# Editing a minibinder against a Bacteroidaceae response regulator

The target is a response regulator from Bacteroidaceae.

Target sequence: MTETKTPPPSSIIMADDHALVIEGLKSILNPMSEVACTDMALNTHELLIKMRDKQYDIVLLDIELNGENGLEVIQDLRHINKNISIIVCTVHEEIWTAHALLKANPEGIVLKLSGVEHIKKAIQAVRKGEKYYCPRFEKLQRKLSSLPHSAIRRNLPTPREIEVLRAIARGLSSCEIANELFLTENTIESYRKNLMVKLEARNVADLIVKGIEKGYIEVGYGQPS

Starting binder: SIDDQKAIIIIRIYVLEHQERKYAAIAALSPPGSRRARRAERIVREARAEMRALRRELAILNQ

The predicted pose of the binder on its target:
Amino acid sequence: MTETKTPPPSSIIMADDHALVIEGLKSILNPMSEVACTDMALNTHELLIKMRDKQYDIVLLDIELNGENGLEVIQDLRHINKNISIIVCTVHEEIWTAHALLKANPEGIVLKLSGVEHIKKAIQAVRKGEKYYCPRFEKLQRKLSSLPHSAIRRNLPTPREIEVLRAIARGLSSCEIANELFLTENTIESYRKNLMVKLEARNVADLIVKGIEKGYIEVGYGQPS
Amino acid sequence: SIDDQKAIIIIRIYVLEHQERKYAAIAALSPPGSRRARRAERIVREARAEMRALRRELAILNQ
């Protein structure tokens, strides 16, 4: 007979746009006695629909889901189910990404480079009501805590500035960005100037490099044509 | 298990593919021969070498 401190097996939904990663995780998680069932979502739309249709105990969330800001999804998930346990699983080890993750305050954070062992540990911890941040992320957390708060604020682009940065990385002109975002060209030029200052960039190529380094720009594979 | 071994390899390849894409872009956008470009190029070479080894291992496990 299980003691009252041992929660029942958990239903888990995995949100990642890489089907092979999800299949690999299913094969590792399904045998766990802590796991009742696993489900999948390949994008944020599918995730939110499934969250409204079924009660899950845990979400394994990739923040690069469908190229969007997966951190905004955390707010939507908590709106749908305030008791959901969220484990973020990401390839991003940049210090500014770590800052954003800590602000979102998920129950678990596992860097994919840490390995699948830490995903299992995160599941085991969060189902007991405990937080789990893998050791590789805890190192980033310590590095971030050594920075002055004012330095973090000065260097952090706004969500709108990140949209502009990503459009610049796609090769769009200020006019094209203005049309896409429904803004004026003057407003876009202001965002470009702010980005150059915040990222300490000397030119557009340097701006894009630093955007990639800091994790604001995700580099995808082009489709063969 | 064999399924566990496959899953670990698949996830590691995914991480290495992301790393390779990121640093290939950094190398291409950095001044040629710069410290940043040289570091990025090394990371790319190491990632590609490990992915080749992992893909061979996965192919054997899929036989």

All structures and effects on binding described here are computed, not measured.

## The middle and far end of helix 1

Problem 1. True or false: the V15I variant is predicted to bind less tightly than the template, meaning the best design so far (here, the starting binder).

Solution. True, it is predicted to bind less tightly, so Val15 stays. In the binder's first helix, Val15 rests against the target's Lys112 and Leu113. Isoleucine adds just one carbon, yet the variant cannot be placed reliably on the target, which leaves no new contacts to explain the loss.

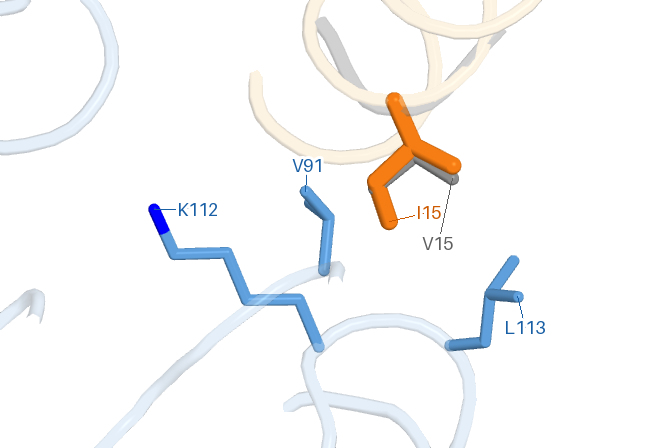
V15I beside target Val91, Lys112 and Leu113, with the old side chain in gray, the new one in orange and target residues in blue. Throughout, dashed lines are the polar contacts of just the one model drawn; only those that persist from model to model count as bonds in the text.

Problem 2. After I26W, is the binder expected to attach better than before?

Solution. No, it is expected to attach less well, and the template is unchanged. Binder Ile26 lies against Val209, Ile212 and Glu213 on a target helix. Tryptophan's double ring may be too large for that spot, though the variant's modelled position is too uncertain to confirm this.

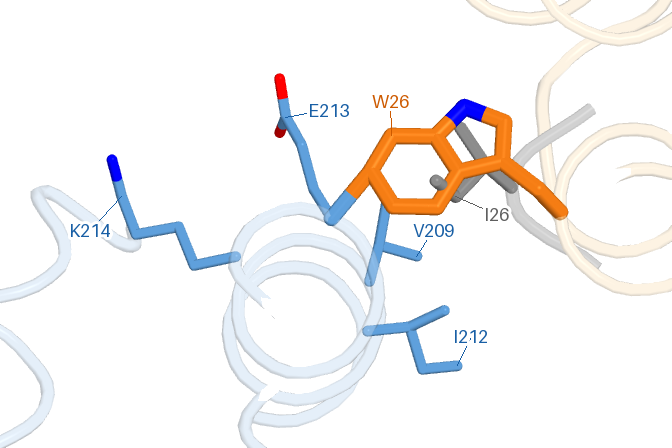
I26W with target Val209, Ile212, Glu213 and Lys214.

Problem 3. Does I26Y give the target a stronger predicted partner than the template?

Solution. No, a weaker one is predicted, so the binder keeps Ile26. Again, no dependable bound arrangement emerges. With two aromatic replacements faring worse, the surface around target Val209 and Ile212 seems to prefer a smaller, aliphatic side chain.

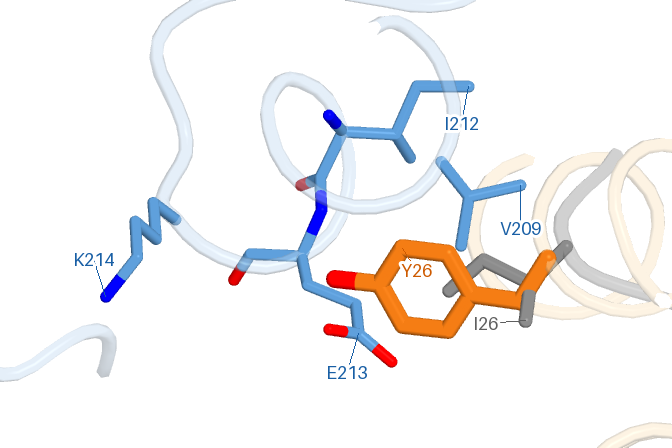
I26Y, laid onto the template's pose, with target Val209, Ile212, Glu213 and Lys214.

Problem 4. Suppose you are deciding whether to order the Y14N variant. Is it predicted to bind better or worse than the template?

Solution. Far better: predicted binding improves greatly, and this variant becomes the template. Binder Tyr14 touches target His18, Val21, Val91 and Lys112, but hydrogen-bonds only to Lys112. Asn14 keeps that bond and the Val21 contact while adding a hydrogen bond to target His18. Its short amide can both donate and accept hydrogen bonds, which probably suits these two polar partners better than a bulky ring does.

Elsewhere, binder Asp3 now meets target Ser27 and binder Ile11 meets target Lys112, while binder Arg36 loses its salt bridge to target Glu213.

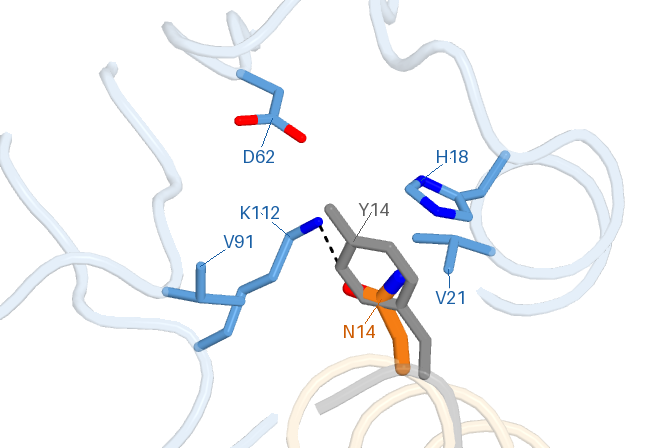
Y14N among target His18, Val21, Asp62, Val91 and Lys112.

## The first turns of helix 1

Problem 5. How does A7Y look for predicted binding?

Solution. Poor: modelled binding deteriorates, and Ala7 stays. This small binder residue sits against target Gly24 and Ile28. Tyrosine also reaches target Leu25, Val116 and Ile119, and binder Ile11 picks up target Val21. However, binder Asp4 loses its salt bridge to target Lys120, and binder Ile8 parts from target Val116. The ring seems to gain its contacts at its neighbors' expense.

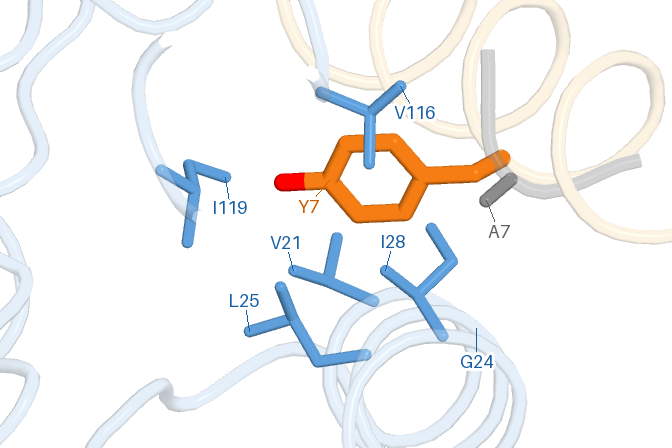
A7Y with target Val21, Gly24, Leu25, Ile28, Val116 and Ile119.

Problem 6. Is D3I expected to enhance or reduce affinity?

Solution. It is expected to do neither, so the template keeps Asp3. Aspartate and isoleucine both touch only target Ser27. Since a charged and a nonpolar side chain fare alike, this position near the binder's tip probably contributes little.

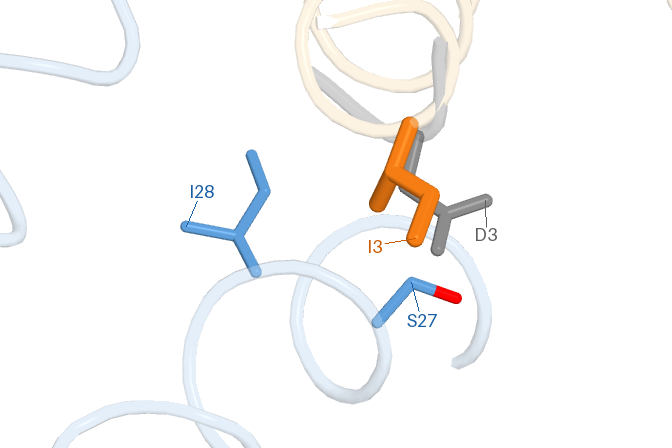
D3I near target Ser27 and Ile28.

Problem 7. True or false: the I11L variant is modelled to bind less tightly than the template.

Solution. False; it is modelled to bind more tightly, and I11L joins Y14N in the template. Binder Ile11 leans on target Lys112, whereas Leu11 reaches target Gly115 as well. The two side chains are equal in size, but leucine branches farther from the backbone, which may let it settle against the surface that glycine leaves open.

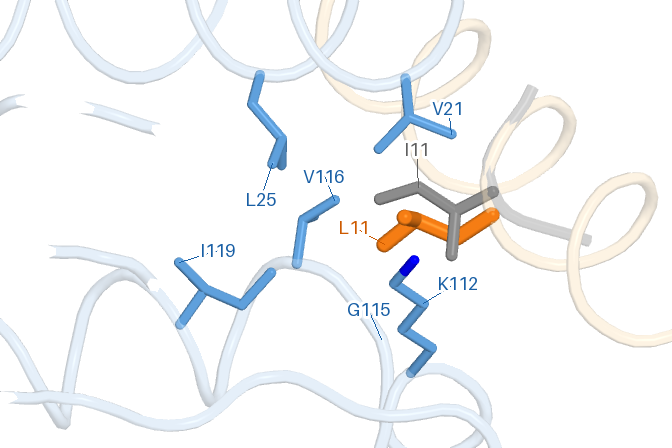
I11L with target Val21, Leu25, Lys112, Gly115, Val116 and Ile119.

## Along helix 1 to the loop

Problem 8. After L29Y, is the binder predicted to attach better than before?

Solution. No, predicted attachment is about as before, and Leu29 stays. Binder Leu29 contacts target Ile208 and Val209. Tyrosine keeps Ile208, trades Val209 for Ile212 and hydrogen-bonds to the backbone of target Ala169. The gains may simply balance the lost contact and the cost of drawing a hydroxyl out of water.

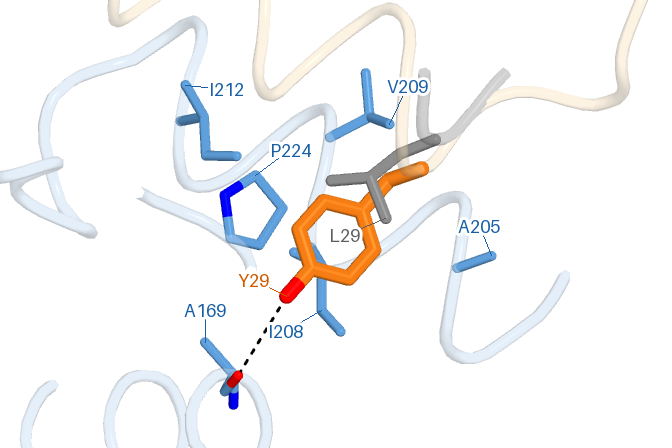
L29Y with target Ala169, Ile208, Val209 and Ile212.

Problem 9. Is N14R expected to give the target a stronger partner than the template?

Solution. No, a far weaker one is expected, so Asn14 remains. Arginine still contacts target His18 and Val21 and hydrogen-bonds to that histidine, but the bond to target Lys112 is gone. A long, positive side chain is plausibly a poor neighbor for that positive lysine.

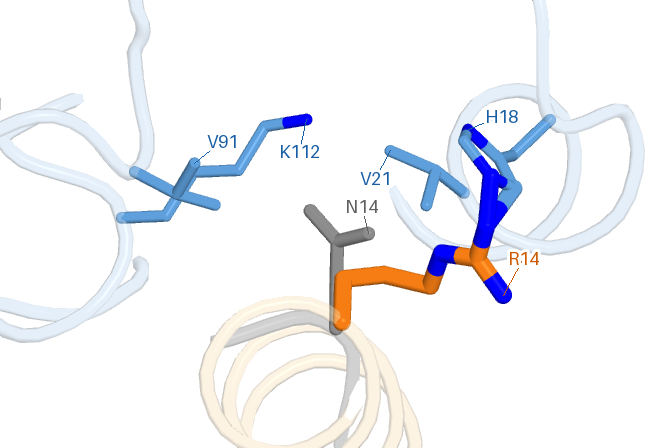
N14R among target His18, Val21, Val91 and Lys112.

Problem 10. You are considering an order for the E17L variant. Is its computed binding better or worse than the template's?

Solution. Neither; computed binding is about the same, and the edit is set aside. Binder Glu17 only grazes target His18, and leucine finds no lasting partner. Binder Arg12 gains a contact with target Leu113, without evident benefit. Position 17 appears too peripheral for a hydrophobic side chain to help.

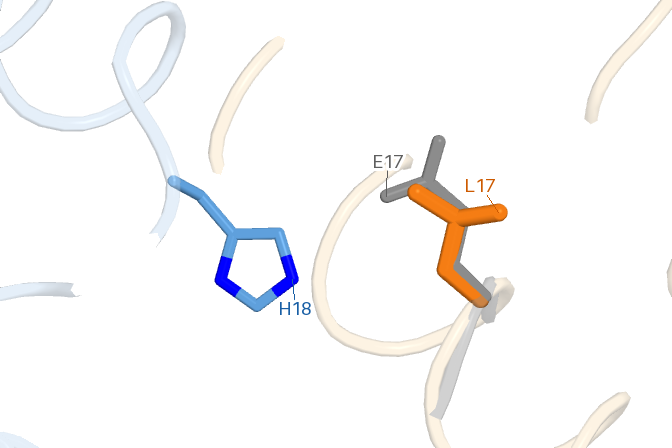
E17L near target His18.

Problem 11. How does S30K look for modelled binding?

Solution. Unremarkable, with predicted binding about unchanged, so Ser30 stays. From the binder's loop, serine just brushes target Val209. Lysine rests against it and forms a salt bridge with target Asp206. Binder Arg36, however, gives up those same contacts and pairs with target Glu213 instead. This step seems mostly to pass a job from one residue to another.

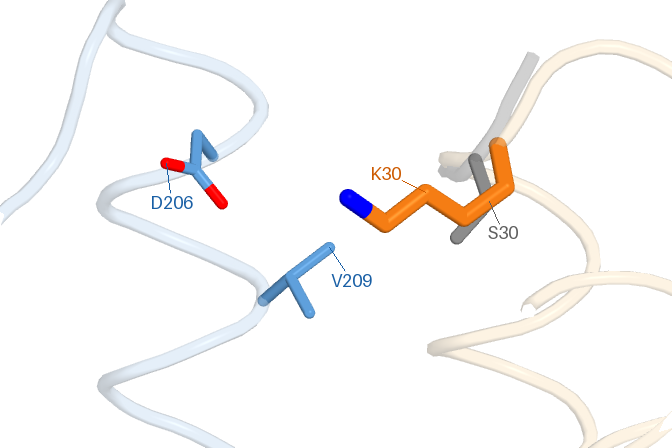
S30K with target Asp206 and Val209.

## The surface around target Lys112 and Val116

Problem 12. Is N14H expected to be affinity-enhancing or affinity-reducing?

Solution. It is expected to be reducing, and the template keeps Asn14. Histidine touches target His18, Val21 and Lys112, but hydrogen-bonds only to the lysine. Binder Val15 also loses contact with target Val91. Tyrosine, arginine and histidine each make just one of asparagine's two hydrogen bonds, suggesting that this site rewards a compact group able to make both.

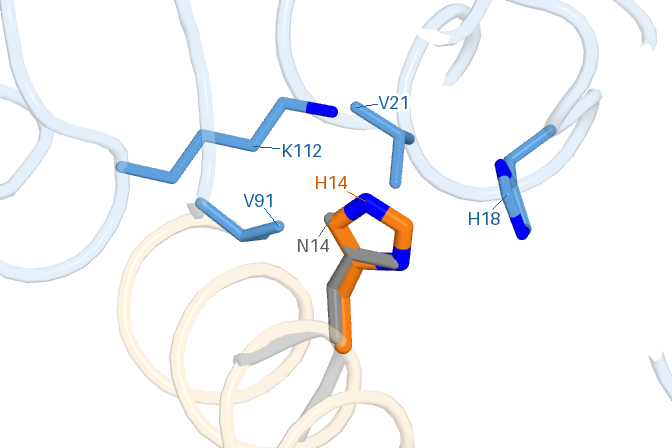
N14H among target His18, Val21, Val91 and Lys112.

Problem 13. True or false: the I8N variant is predicted to bind less tightly than the template.

Solution. False; it is predicted to bind more tightly, and I8N is carried forward. Binder Ile8 makes a nonpolar contact with target Val116. Asn8 stays against that valine and also hydrogen-bonds to its backbone, the likely source of the gain. Even a hydrophobic target residue can offer a polar partner through its main chain.

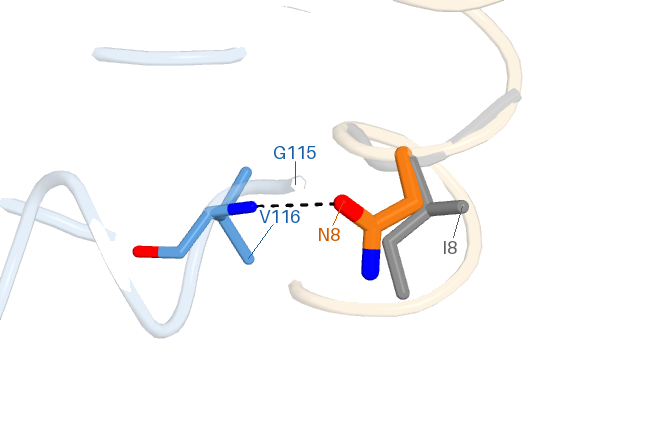
I8N beside target Gly115 and Val116.

Problem 14. After L11W, should we expect the binder to attach better than before?

Solution. No, it is expected to attach less well, so Leu11 stays. Tryptophan retains leucine's contacts with target Lys112 and Gly115 and adds Leu25, Val110, Val116 and Ile119. Meanwhile, target Val116 loses binder Asp4 and meets binder Ala7. That shift suggests the large ring nudges the helix out of its preferred seating, despite touching more of the target.

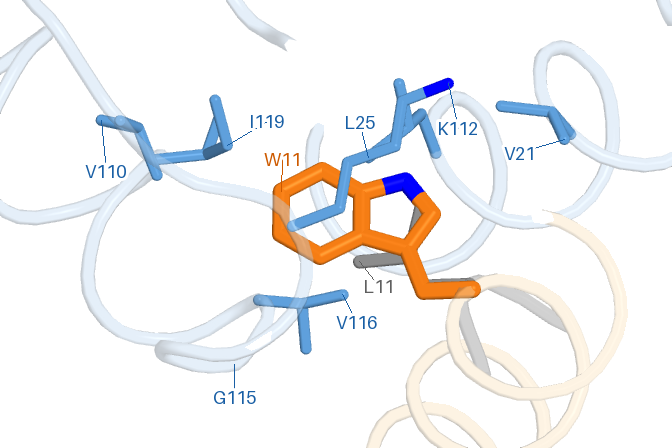
L11W with target Leu25, Val110, Lys112, Gly115, Val116 and Ile119.

Problem 15. Does V15Y give the target a stronger predicted partner than the template?

Solution. No, a roughly equivalent one is predicted, and Val15 remains. In this template, valine touches target Val91, Lys112 and Leu113. Tyrosine gives up Lys112 but hydrogen-bonds to target Glu93, while binder Arg36 gains a salt bridge with target Glu213. These changes may cancel out. Because tyrosine is tolerated, size alone is unlikely to explain the V15I result, although that step uses an earlier template.

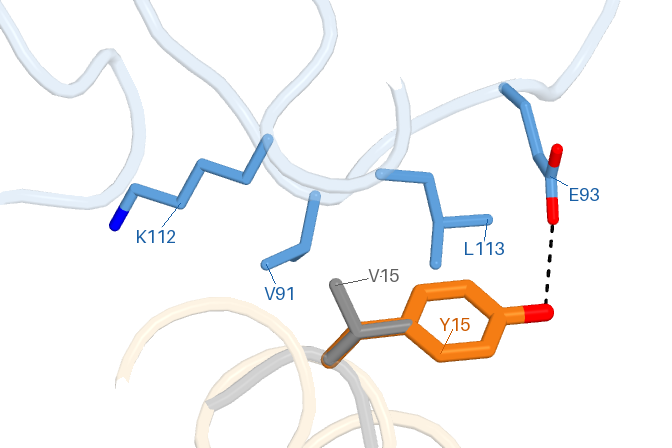
V15Y with target Val91, Glu93, Lys112 and Leu113.

## What this target wants from a binder

The best design in the series combines I8N, I11L and Y14N. It is predicted to bind far better than the starting binder, and its interface is modelled with confidence.

Final binder: SIDDQKANIILRINVLEHQERKYAAIAALSPPGSRRARRAERIVREARAEMRALRRELAILNQ

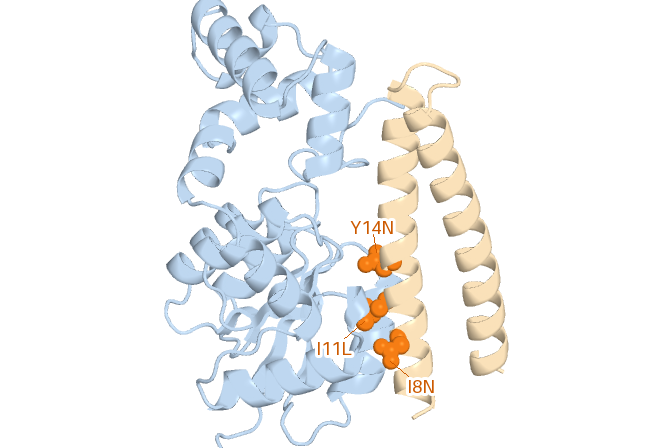
The whole final complex, with the target in pale blue, the binder in pale orange and the side chains changed by I8N, I11L and Y14N as orange spheres.

The predictions favor compact, well-placed side chains along the binder's first helix. Asn14 brings the largest gain, bridging target His18 and Lys112. Position 11 favors leucine against target Lys112 and Gly115, and position 8 an asparagine that reaches the backbone of target Val116. Small Ala7 and aliphatic Ile26 are preferred to the aromatic replacements tried, while position 15 accepts valine or tyrosine.

Salt bridges also line the modelled interface: binder Asp4, Arg21, Lys22 and Arg36 pair with target Lys120, Glu64, Glu94 and Asp206, respectively. No step edits these residues, so their individual worth is untested.

The predictions argue against large rings at binder positions 7, 11 and 26, against tyrosine, histidine or arginine at 14, and against isoleucine at 15. The edits tried at 3, 17, 29 and 30 make little difference. Overall, they favor side chains that add a hydrogen bond or a closer fit while leaving neighboring contacts in place.